The target is a DUF4031 domain-containing protein from Gammaproteobacteria.

Target sequence: MAVYIDSEGIRWRNRLWCHLVADSLSELHDFARRLGLKRQWFQDHGAYPHYDVTMTVREKALRLGAVDADRFTIVDRSRVLRRELLAQRAVWAERNLQEEVVP

Starting antibody Fv, numbered sequentially along each chain: VH: QVQLVQSGAEVKKPGSSVKVSCKASGGTFSFSDFHWVRQAPGQGLEWIGRIDPYFGDTNYNQKFKGRATITADKSTSTAYMELSSLRSEDTAVYYCARFSSFGMGFHDYWGQGTLVTVSS VL: QIQLTQSPSSLSASVGDRVTITCSASSSVSKIYWYQQKPGKAPKAWIYYDDELQSGVPSRFSGSGSGTDYTLTISSLQPEDFATYYCSQSEGGILTFGGGTKVEIK

Predicted structure:
């Protein structure tokens, strides 16, 4: 199982940012914690769940074993994470009310 | 500056269809969906669905499944929402929206809204 | 899908009043957003990530809560605050809105 990071270098608020994803939510959150990221910084509000990290934090991530990855890999892994998020929501709905599954 | 510009107001008869467009311009985004949200007169906000313009996958509010179709054209940065079998209760302002969770901030972008009136 | 229930659906208050709006989720959510909407305009994000004020939002606004129960508070209502407020969640790109709370002048 792996954690992936890109090198996009997108400028925002006087810093350069890139994206951190993983093969699963648990791996992503565990790795993010080792990087010193707060769980509340997890971006789960769109089609591409991820953490945003600065280029400085990217260097630490690579030293800790993150795989340098291209945009297609980041997008592909984000889609896997999204499916995991939505599956957890479907399990919640089934247990508490009516079963509503969103892919 | 990011802008979402929607097509103009429409008057439709019951049983017909409407297709509303939303053209995005300006700004740089990674990984941002187009969402469609409507608001009937005096009512709250109601999510219709979304499209991932990169992968083309969609999700719809169950209420609209079978009647709503959301598409996107990457070459023109435009999303579309088509609602079929229109009824008078479909009279509403239809908004497109995009959200950016870039960095640790949150940014919302809304179209100006498109009034669709369904009357006999 | 997650349902968000706002309370009250409307309220009347005077300038200077403390106003509290609640949002209950049918299941635990990771983050709640608050939108302000004025008549004839699109909604706009007001509070994000439960308690973060959007740029330009006055400090009299605050958000709080966790799990299923969230609150928007206006410490001292001002004339420009008369609007409808919606809570929302968007996990995995699936949007849910509360029914809205219309804040009116008494």
């Amino acid at each position: 199982m792996a954690v992936y990071i890109d090198s996009e270098g997108i400028r925002w608020r006087n810093r350069l940012w890139c994206h951190l994803v993983a093969d699963s939510l648990s791996e992503l959150h565990d790795f993010a914690r080792r990087l010193g990221l707060k769980r509340q910084w997890f971006q789960d509000h769109g089609a591409y769940p991820h953490y945003d990290v600065t280029m400085t934090v990217r260097e630490k991530a690579l030293r800790l074993g993150a795989v340098d990855a291209d945009r297609f890999t980041i997008v592909d892994r984000s889609r896997v994470l999204r499916r995991e998020l939505l599956a957890q929501r479907a399990v919640w709905a089934e247990r508490n009310l009516q079963e509503e599954v969103v892919p | 500056q990011v802008q979402l510009v929607q097509s103009g107001a429409e008057v439709k008869k019951p049983g017909s269809s409407v297709k509303v467009s939303c053209k995005a311009s300006g700004g740089t985004f990674s990984f941002s969906d187009f969402h469609w949200v409507r608001q009937a007169p005096g009512q709250g906000l109601e999510w219709i669905g979304r499209i991932d313009p990169y992968f083309g996958d969609t999700n719809y509010n169950q209420k609209f499944k079978g009647r709503a179709t959301i598409t996107a054209d990457k070459s023109t940065s435009t999303a579309y929402m088509e609602l079929s079998s229109l009824r008078s209760e479909d009279t509403a302002v239809y908004y497109c929206a995009r959200f950016s969770s870039f960095g640790m901030g949150f940014h919302d972008y809304w179209g100006q809204g498109t009034l669709v009136t369904v009357s006999s | 899908q997650i349902q968000l229930t706002q309370s009250p659906s409307s309220l009347s208050a005077s300038v200077g009043d403390r106003v509290t709006i609640t949002c209950s989720a049918s299941s635990s959510v990771s983050k709640i957003y608050w939108y302000q909407q004025k008549p004839g305009k699109a909604p706009k994000a007001w509070i994000y990530y439960d308690d973060e004020l959007q740029s330009g939002v006055p400090s009299r606004f605050s958000g709080s809560g966790s799990g299923t129960d969230y609150t928007l508070t206006i410490s001292s209502l001002q004339p420009e605050d008369f609007a409808t407020y919606y809570c929302s969640q968007s996990e995995g790109g699936i949007l849910t809105f509360g029914g809205g709370t219309k804040v009116e002048i008494k």

All structures here are computed, and each gain or loss in binding reflects how a prediction model rates the interface, with nothing measured.

## Trial 1: Two rings and an amide

Heavy F31L/N59I is combined with light Y33H. In the starting design, heavy F31 lies against target H19, Y48 and V75, heavy N59 hydrogen-bonds to target R82, and light Y33 rests on and hydrogen-bonds to target H45.

The result is a large predicted loss, and the start remains the incumbent. The variant has no reliable placement on the target. Lost ring packing and lost hydrogen bonds may both contribute, but their effects cannot be separated.

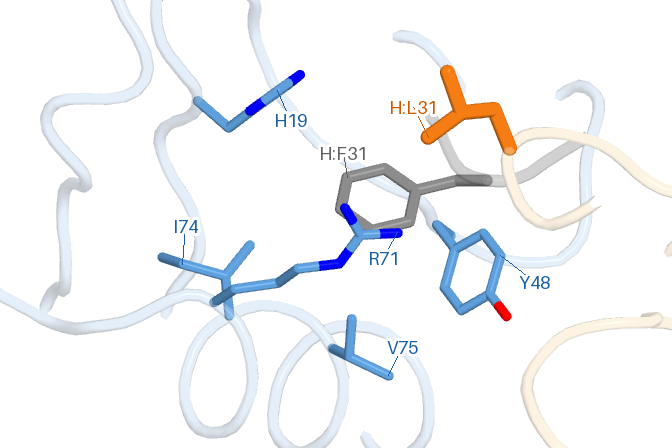
Heavy F31L overlaid on the earlier pose near target H19, Y48 and V75, with the old side chain gray, the new one orange and target residues blue. These views use one predicted model apiece and draw its polar contacts as dashes; only those that persist from model to model count as bonds in the text.

## Trial 2: Valine at heavy 33

Heavy D33V replaces an aspartate that only grazes target G46 and A47.

This substitution alone brings a large predicted loss and is dropped. The binding geometry becomes uncertain, and the aspartate's sparse contacts do not explain why.

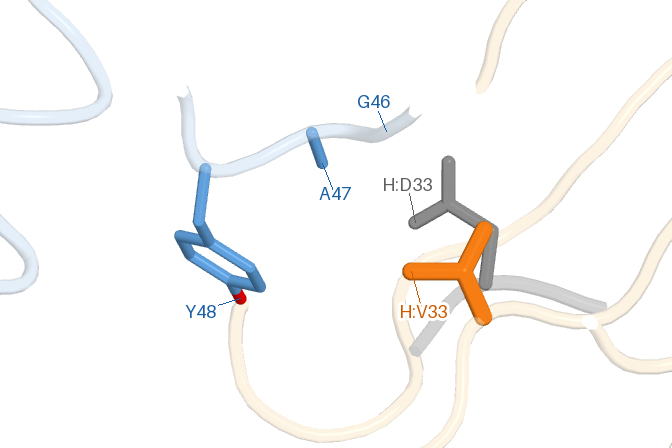
Heavy D33V overlaid on the earlier pose beside target G46, A47 and Y48.

## Trial 3: A leucine in each chain

Heavy Y54L accompanies light K31L. The tyrosine leans on target F72, while the lysine hydrogen-bonds to the backbone of target F42 and forms a salt bridge with target D44.

The predicted loss is large, so the incumbent stays. No dependable complex emerges. Leucine offers neither a flat ring nor a charged hydrogen-bond donor, and either absence could matter.

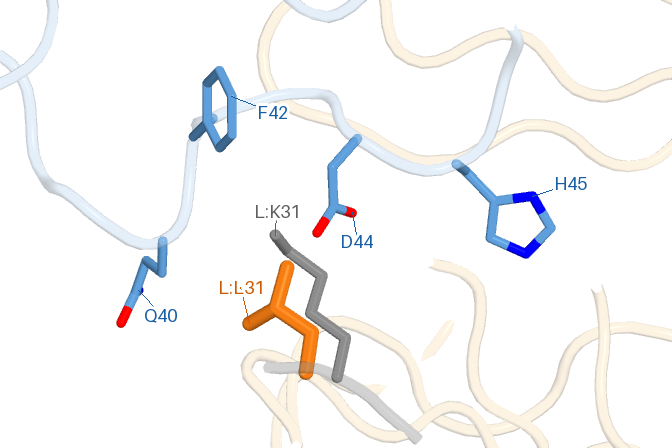
Light K31L with target Q40, F42, D44 and H45.

## Trial 4: Two heavy-chain glutamates

In heavy T28E/D52E, the outgoing threonine has no persistent target contact, and the aspartate just brushes target A47 and Y48.

A large predicted gain makes this variant the incumbent. Heavy E28 forms a salt bridge with target R71, while heavy E52 only skims target Y48. Added charge complementarity is a plausible reason, though this trial cannot divide the credit.

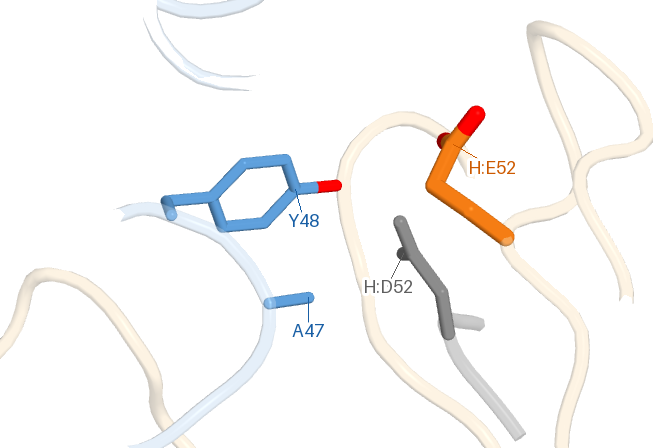
Heavy D52E beside target A47 and Y48.

## Trial 5: Arginine at heavy 55

Heavy F55R exchanges a ring that sits against target F72, V75 and R79 for a flexible cation.

The substitution gives a predicted gain and is carried forward. Heavy R55 lies along target R79 despite their like charges, and heavy E52 now packs and forms a salt bridge with that same arginine. The benefit may therefore be indirect, coming from the neighboring glutamate's new pairing.

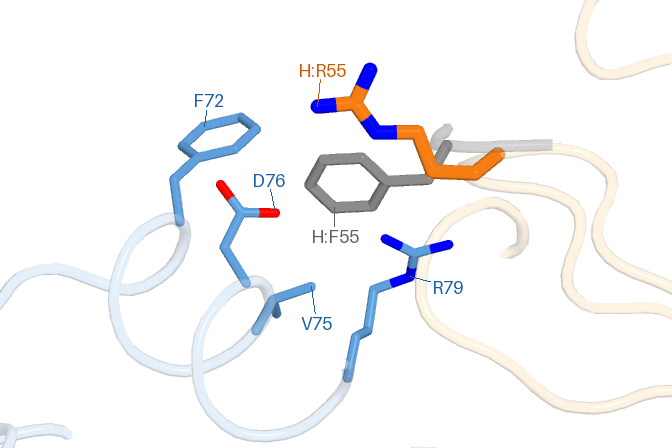
Heavy F55R with target F72, V75, D76 and R79.

## Trial 6: Tryptophan at heavy 54

Heavy Y54W enlarges a ring that, in the incumbent, covers target F72, V75 and R79 and hydrogen-bonds to target D76.

A predicted loss follows, and tyrosine is retained. Tryptophan still meets target V75 and R79 but gives up F72 and D76. Its fused rings probably fit this helical surface less well than a single ring.

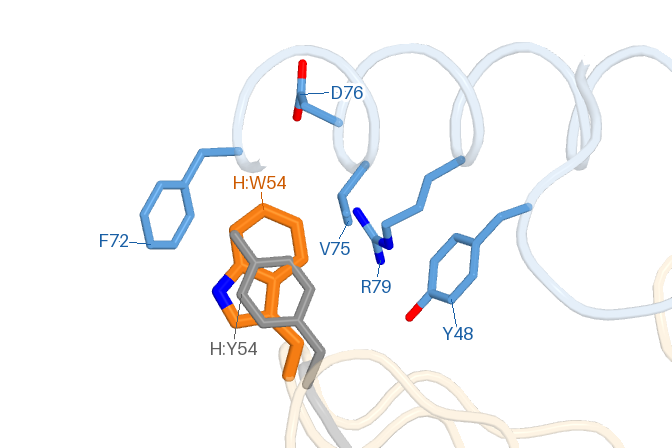
Heavy Y54W among target F72, V75, D76 and R79.

## Trial 7: Proline at heavy 33

Heavy D33P removes an aspartate that now rests against target A47.

The variant is set aside with a large predicted loss and no trustworthy pose. Since valine fares similarly, the site seems to need aspartate's polarity or the loop shape it supports.

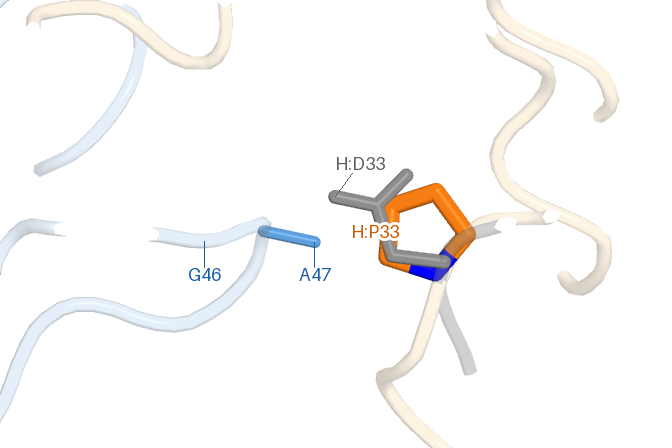
Heavy D33P overlaid on the earlier pose near target G46 and A47.

## Trial 8: Aspartate at heavy 52

Heavy E52D restores the starting residue. The glutamate packs against target Y48 and R79, hydrogen-bonding to the former and forming a salt bridge with the latter.

Removing one methylene causes a large predicted loss, so glutamate stays. Aspartate keeps target Y48 but loses R79, the pose shifts, and heavy Y54 no longer bonds to target D76. With charge unchanged, reach is the likely explanation.

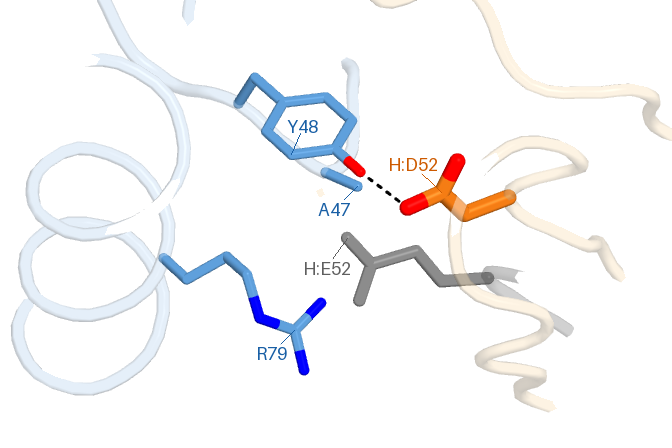
Heavy E52D with target A47, Y48 and R79.

## Trial 9: Two light-chain loops

Light K31S/G92I alters two neighbors of target D44. The lysine pairs with its carboxylate and bonds to the backbone of target Q40 and F42. The glycine's backbone hydrogen-bonds to the D44 backbone and to target R82.

Together they produce a large predicted loss, and neither is kept. Light S31 makes no lasting contact, whereas light I92 preserves the backbone bonds and adds packing against target D44, L85 and L86. The cause could be the missing lysine, crowding by isoleucine, or both.

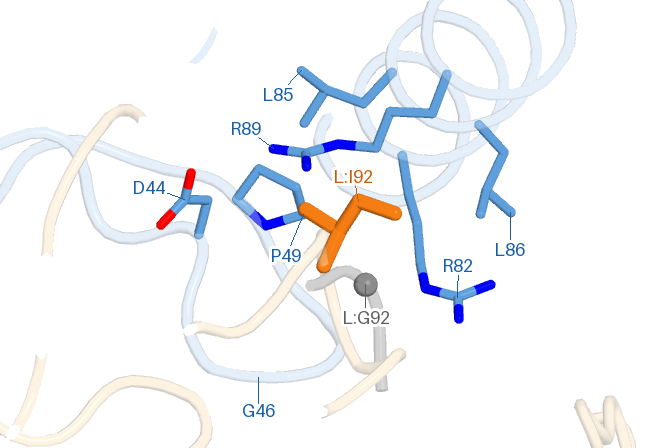
Light G92I near target D44, R82, L85 and L86.

## Trial 10: Three aromatic side chains

Heavy R50W joins light S28W/S90H. Heavy R50 sits near the like-charged target R82, and the light S28 backbone bonds to target R89. Light S90 touches target H45 and hydrogen-bonds to its backbone.

The incumbent holds, as the predicted loss is large. Heavy W50 meets target A47 and R82, and light W28 keeps its backbone bond, but light H90 retains only packing. Hydrogen bonds from heavy Y54 to target D76 and heavy N59 to target R82 also vanish, suggesting that added bulk somewhere disturbs the polar contacts.

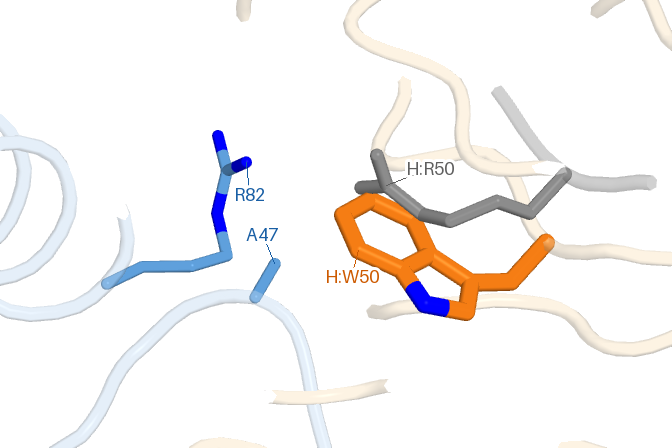
Heavy R50W beside target A47 and R82.

## Trial 11: Two smaller residues

Heavy E28T is paired with light S90G. The glutamate forms the salt bridge to target R71, and the serine contacts target H45 and its backbone.

Predicted binding is essentially unchanged, and the incumbent stands. Heavy T28 leaves the target, while light G90 makes a backbone hydrogen bond with target G46. Unless the effects cancel, the R71 bridge contributes little, which points to heavy E52 as the more important glutamate from trial 4.

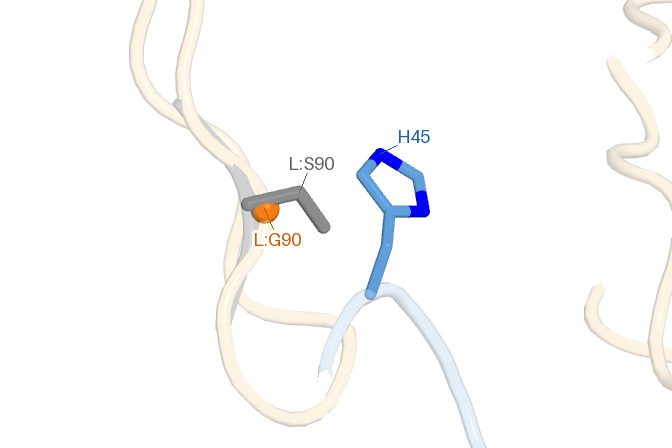
Light S90G next to target H45.

## Trial 12: Heavy 30, 104 and 107

The substitutions are heavy S30R/M104P/H107K. The serine scarcely reaches target Y48, the methionine lies across target I10, W12, W17 and D52, and the histidine has no consistent partner.

The trio earns a predicted gain and becomes the incumbent. Heavy R30 packs against target F72, while heavy K107 stays out of contact. Heavy P104 retains target W12, W17 and D52, and both its backbone and that of heavy G103 bond to target Q43. Proline may steady CDR-H3 against the tryptophans, although its share of the gain is not isolated.

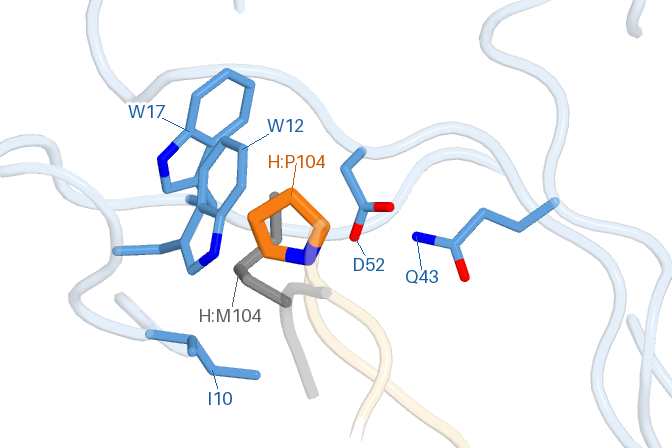
Heavy M104P with target I10, W12, W17, Q43 and D52.

## Trial 13: Both CDR3 loops

Heavy S100D/P104F comes with light S90Y. Both serines hydrogen-bond to target H45, heavy S100 through its own backbone. The proline rests on target W12, W17 and D52 and bonds to target Q43.

A large predicted loss rules out the set. Heavy D100 disengages, heavy F104 adds target I10 but loses Q43, and light Y90 touches target H45 while bonding to the G46 backbone. Rearrangement of CDR-H3 may be responsible, but no single substitution can be blamed.

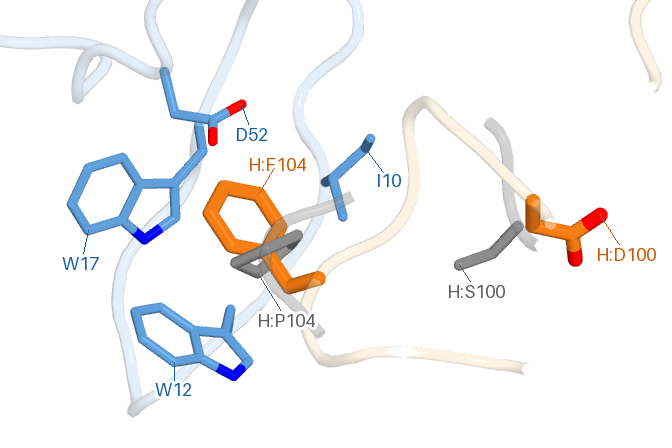
Heavy S100D/P104F near target I10, W12, W17 and D52, with the old binder overlaid on the new pose.

## Trial 14: Phenylalanine at heavy 54

Heavy Y54F deletes the hydroxyl from the tyrosine that bonds to target D76 and covers target F72, V75 and R79.

There is no appreciable predicted gain or loss, and tyrosine stays. Phenylalanine preserves the packing without the hydrogen bond. Read alongside trial 6, this suggests that ring fit matters more than the hydroxyl.

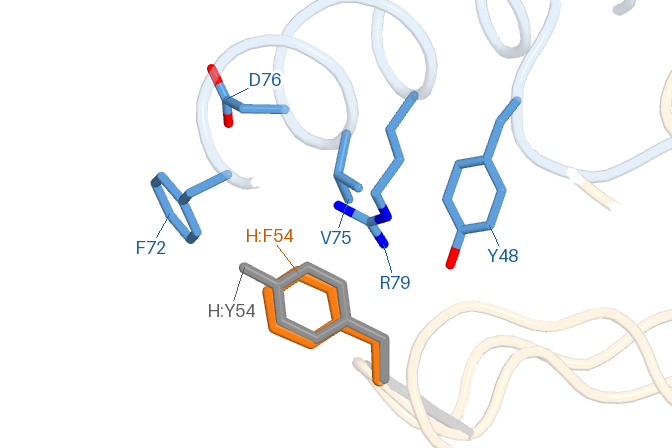
Heavy Y54F among target F72, V75, D76 and R79.

## Trial 15: Threonine at light 92

Light G92T adds a branched side chain where glycine's backbone bonds to target D44 and R82.

The outcome is a predicted loss, leaving glycine in place. Threonine keeps those bonds and gains contact with target L85 and L86, much as isoleucine does. The local contacts do not explain the loss, but branching may strain a loop conformation that glycine adopts easily.

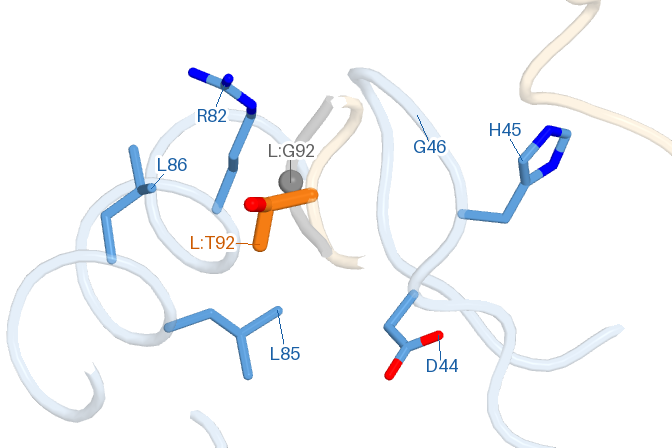
Light G92T near target D44, R82, L85 and L86.

## Trial 16: CDR-H3 and CDR-L2

Heavy G103Y is tried with light Y49F/E52T. The glycine's backbone bonds to target H19, Q43 and D52. Light Y49 touches and hydrogen-bonds to target Q43, and light E52 forms a salt bridge with target R13.

Predicted binding stays about level, and the incumbent is kept. Heavy Y103 leans on target W12, light F49 meets target Q43 and H45, and light T52 hardly reaches R13. Light K31 also loses its bridge to target D44. New packing may offset the lost polar contacts, or those contacts may be worth little.

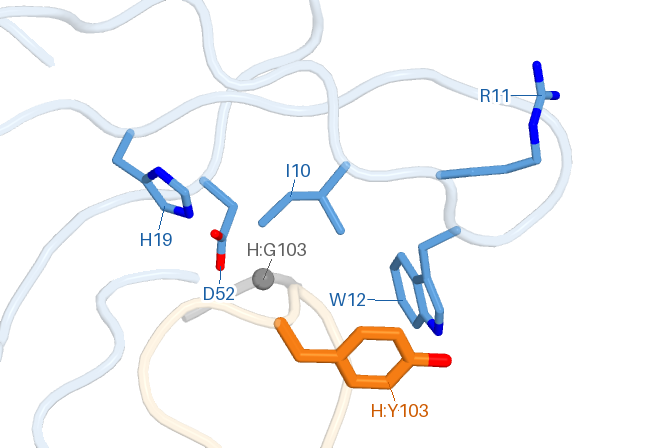
Heavy G103Y with target I10, W12, H19 and D52.

## Trial 17: Serine at heavy 104

Heavy P104S replaces the proline that lies against target W12, W17 and D52 and bonds through its backbone to target Q43.

Serine incurs a predicted loss and is not adopted. It still touches the tryptophans but loses target D52 and Q43, and heavy G103 releases target H19 and Q43. Proline's compact, rigid ring probably both fills the site and shapes the loop.

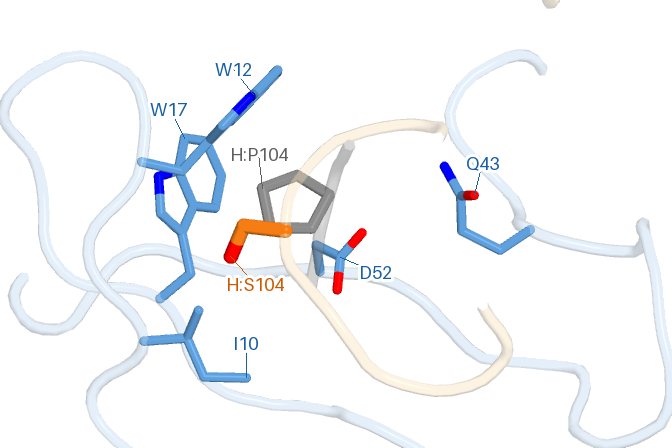
Heavy P104S beside target W12, W17, Q43 and D52.

## Trial 18: Tryptophan at heavy 102

Heavy F102W expands a ring seated among target H19, Y48, R71 and V75.

The prediction hardly moves, so phenylalanine remains. Tryptophan trades target R71 for H50 and I74 while keeping the other partners. The site apparently accepts a larger ring without rewarding it.

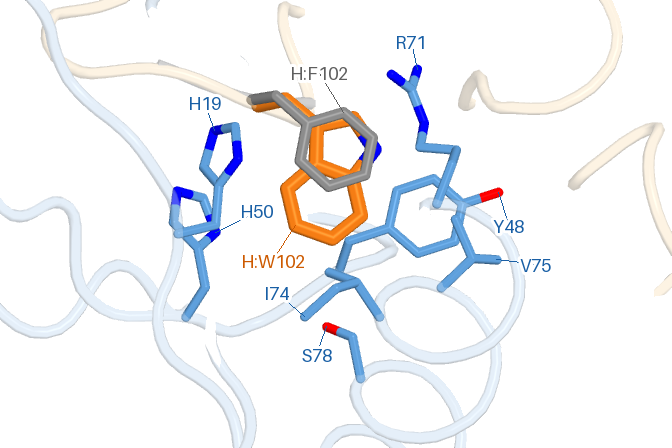
Heavy F102W among target H19, Y48, H50, R71, I74 and V75.

## What the target asks of a binder

The best design is the incumbent from trial 12, a large predicted gain over the start, with a confidently modelled interface. It carries heavy T28E/S30R/D52E/F55R/M104P/H107K and an unchanged light chain.

Its sequence: VH: QVQLVQSGAEVKKPGSSVKVSCKASGGEFRFSDFHWVRQAPGQGLEWIGRIEPYRGDTNYNQKFKGRATITADKSTSTAYMELSSLRSEDTAVYYCARFSSFGPGFKDYWGQGTLVTVSS VL: QIQLTQSPSSLSASVGDRVTITCSASSSVSKIYWYQQKPGKAPKAWIYYDDELQSGVPSRFSGSGSGTDYTLTISSLQPEDFATYYCSQSEGGILTFGGGTKVEIK

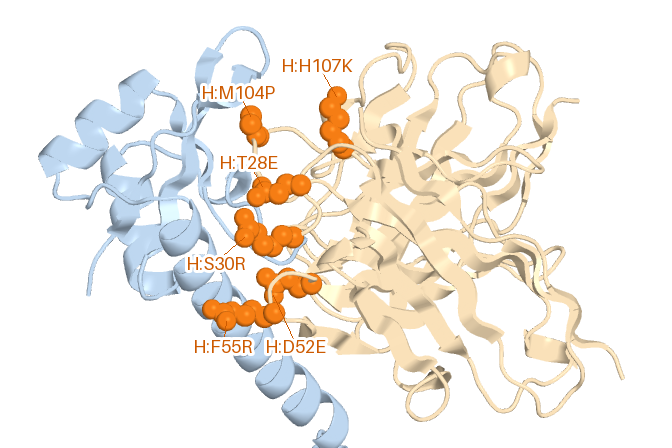
The final complex, with the target pale blue, the binder pale orange and side chains that differ from the start as orange spheres.

Along the target's helical face, the predictions favor an acid long enough to reach R79: glutamate at heavy 52, with arginine preferred over phenylalanine at heavy 55. Tyrosine or phenylalanine suits heavy 54 against target F72 and V75, while heavy 102 accepts phenylalanine or tryptophan. Against target W12 and W17, proline is favored at heavy 104.

Around the target loop from F42 to Y48, the predictions favor aspartate at heavy 33 and glycine at light 92. Support for keeping heavy F31, light K31, light Y33 and a small residue at light 90 is less direct, since it comes only from combined substitutions.

The predictions argue against shortening heavy 52 and against valine or proline at heavy 33, tryptophan at heavy 54, serine at heavy 104 and branched side chains at light 92. On this surface, reach and loop fit appear to count for more than added bulk.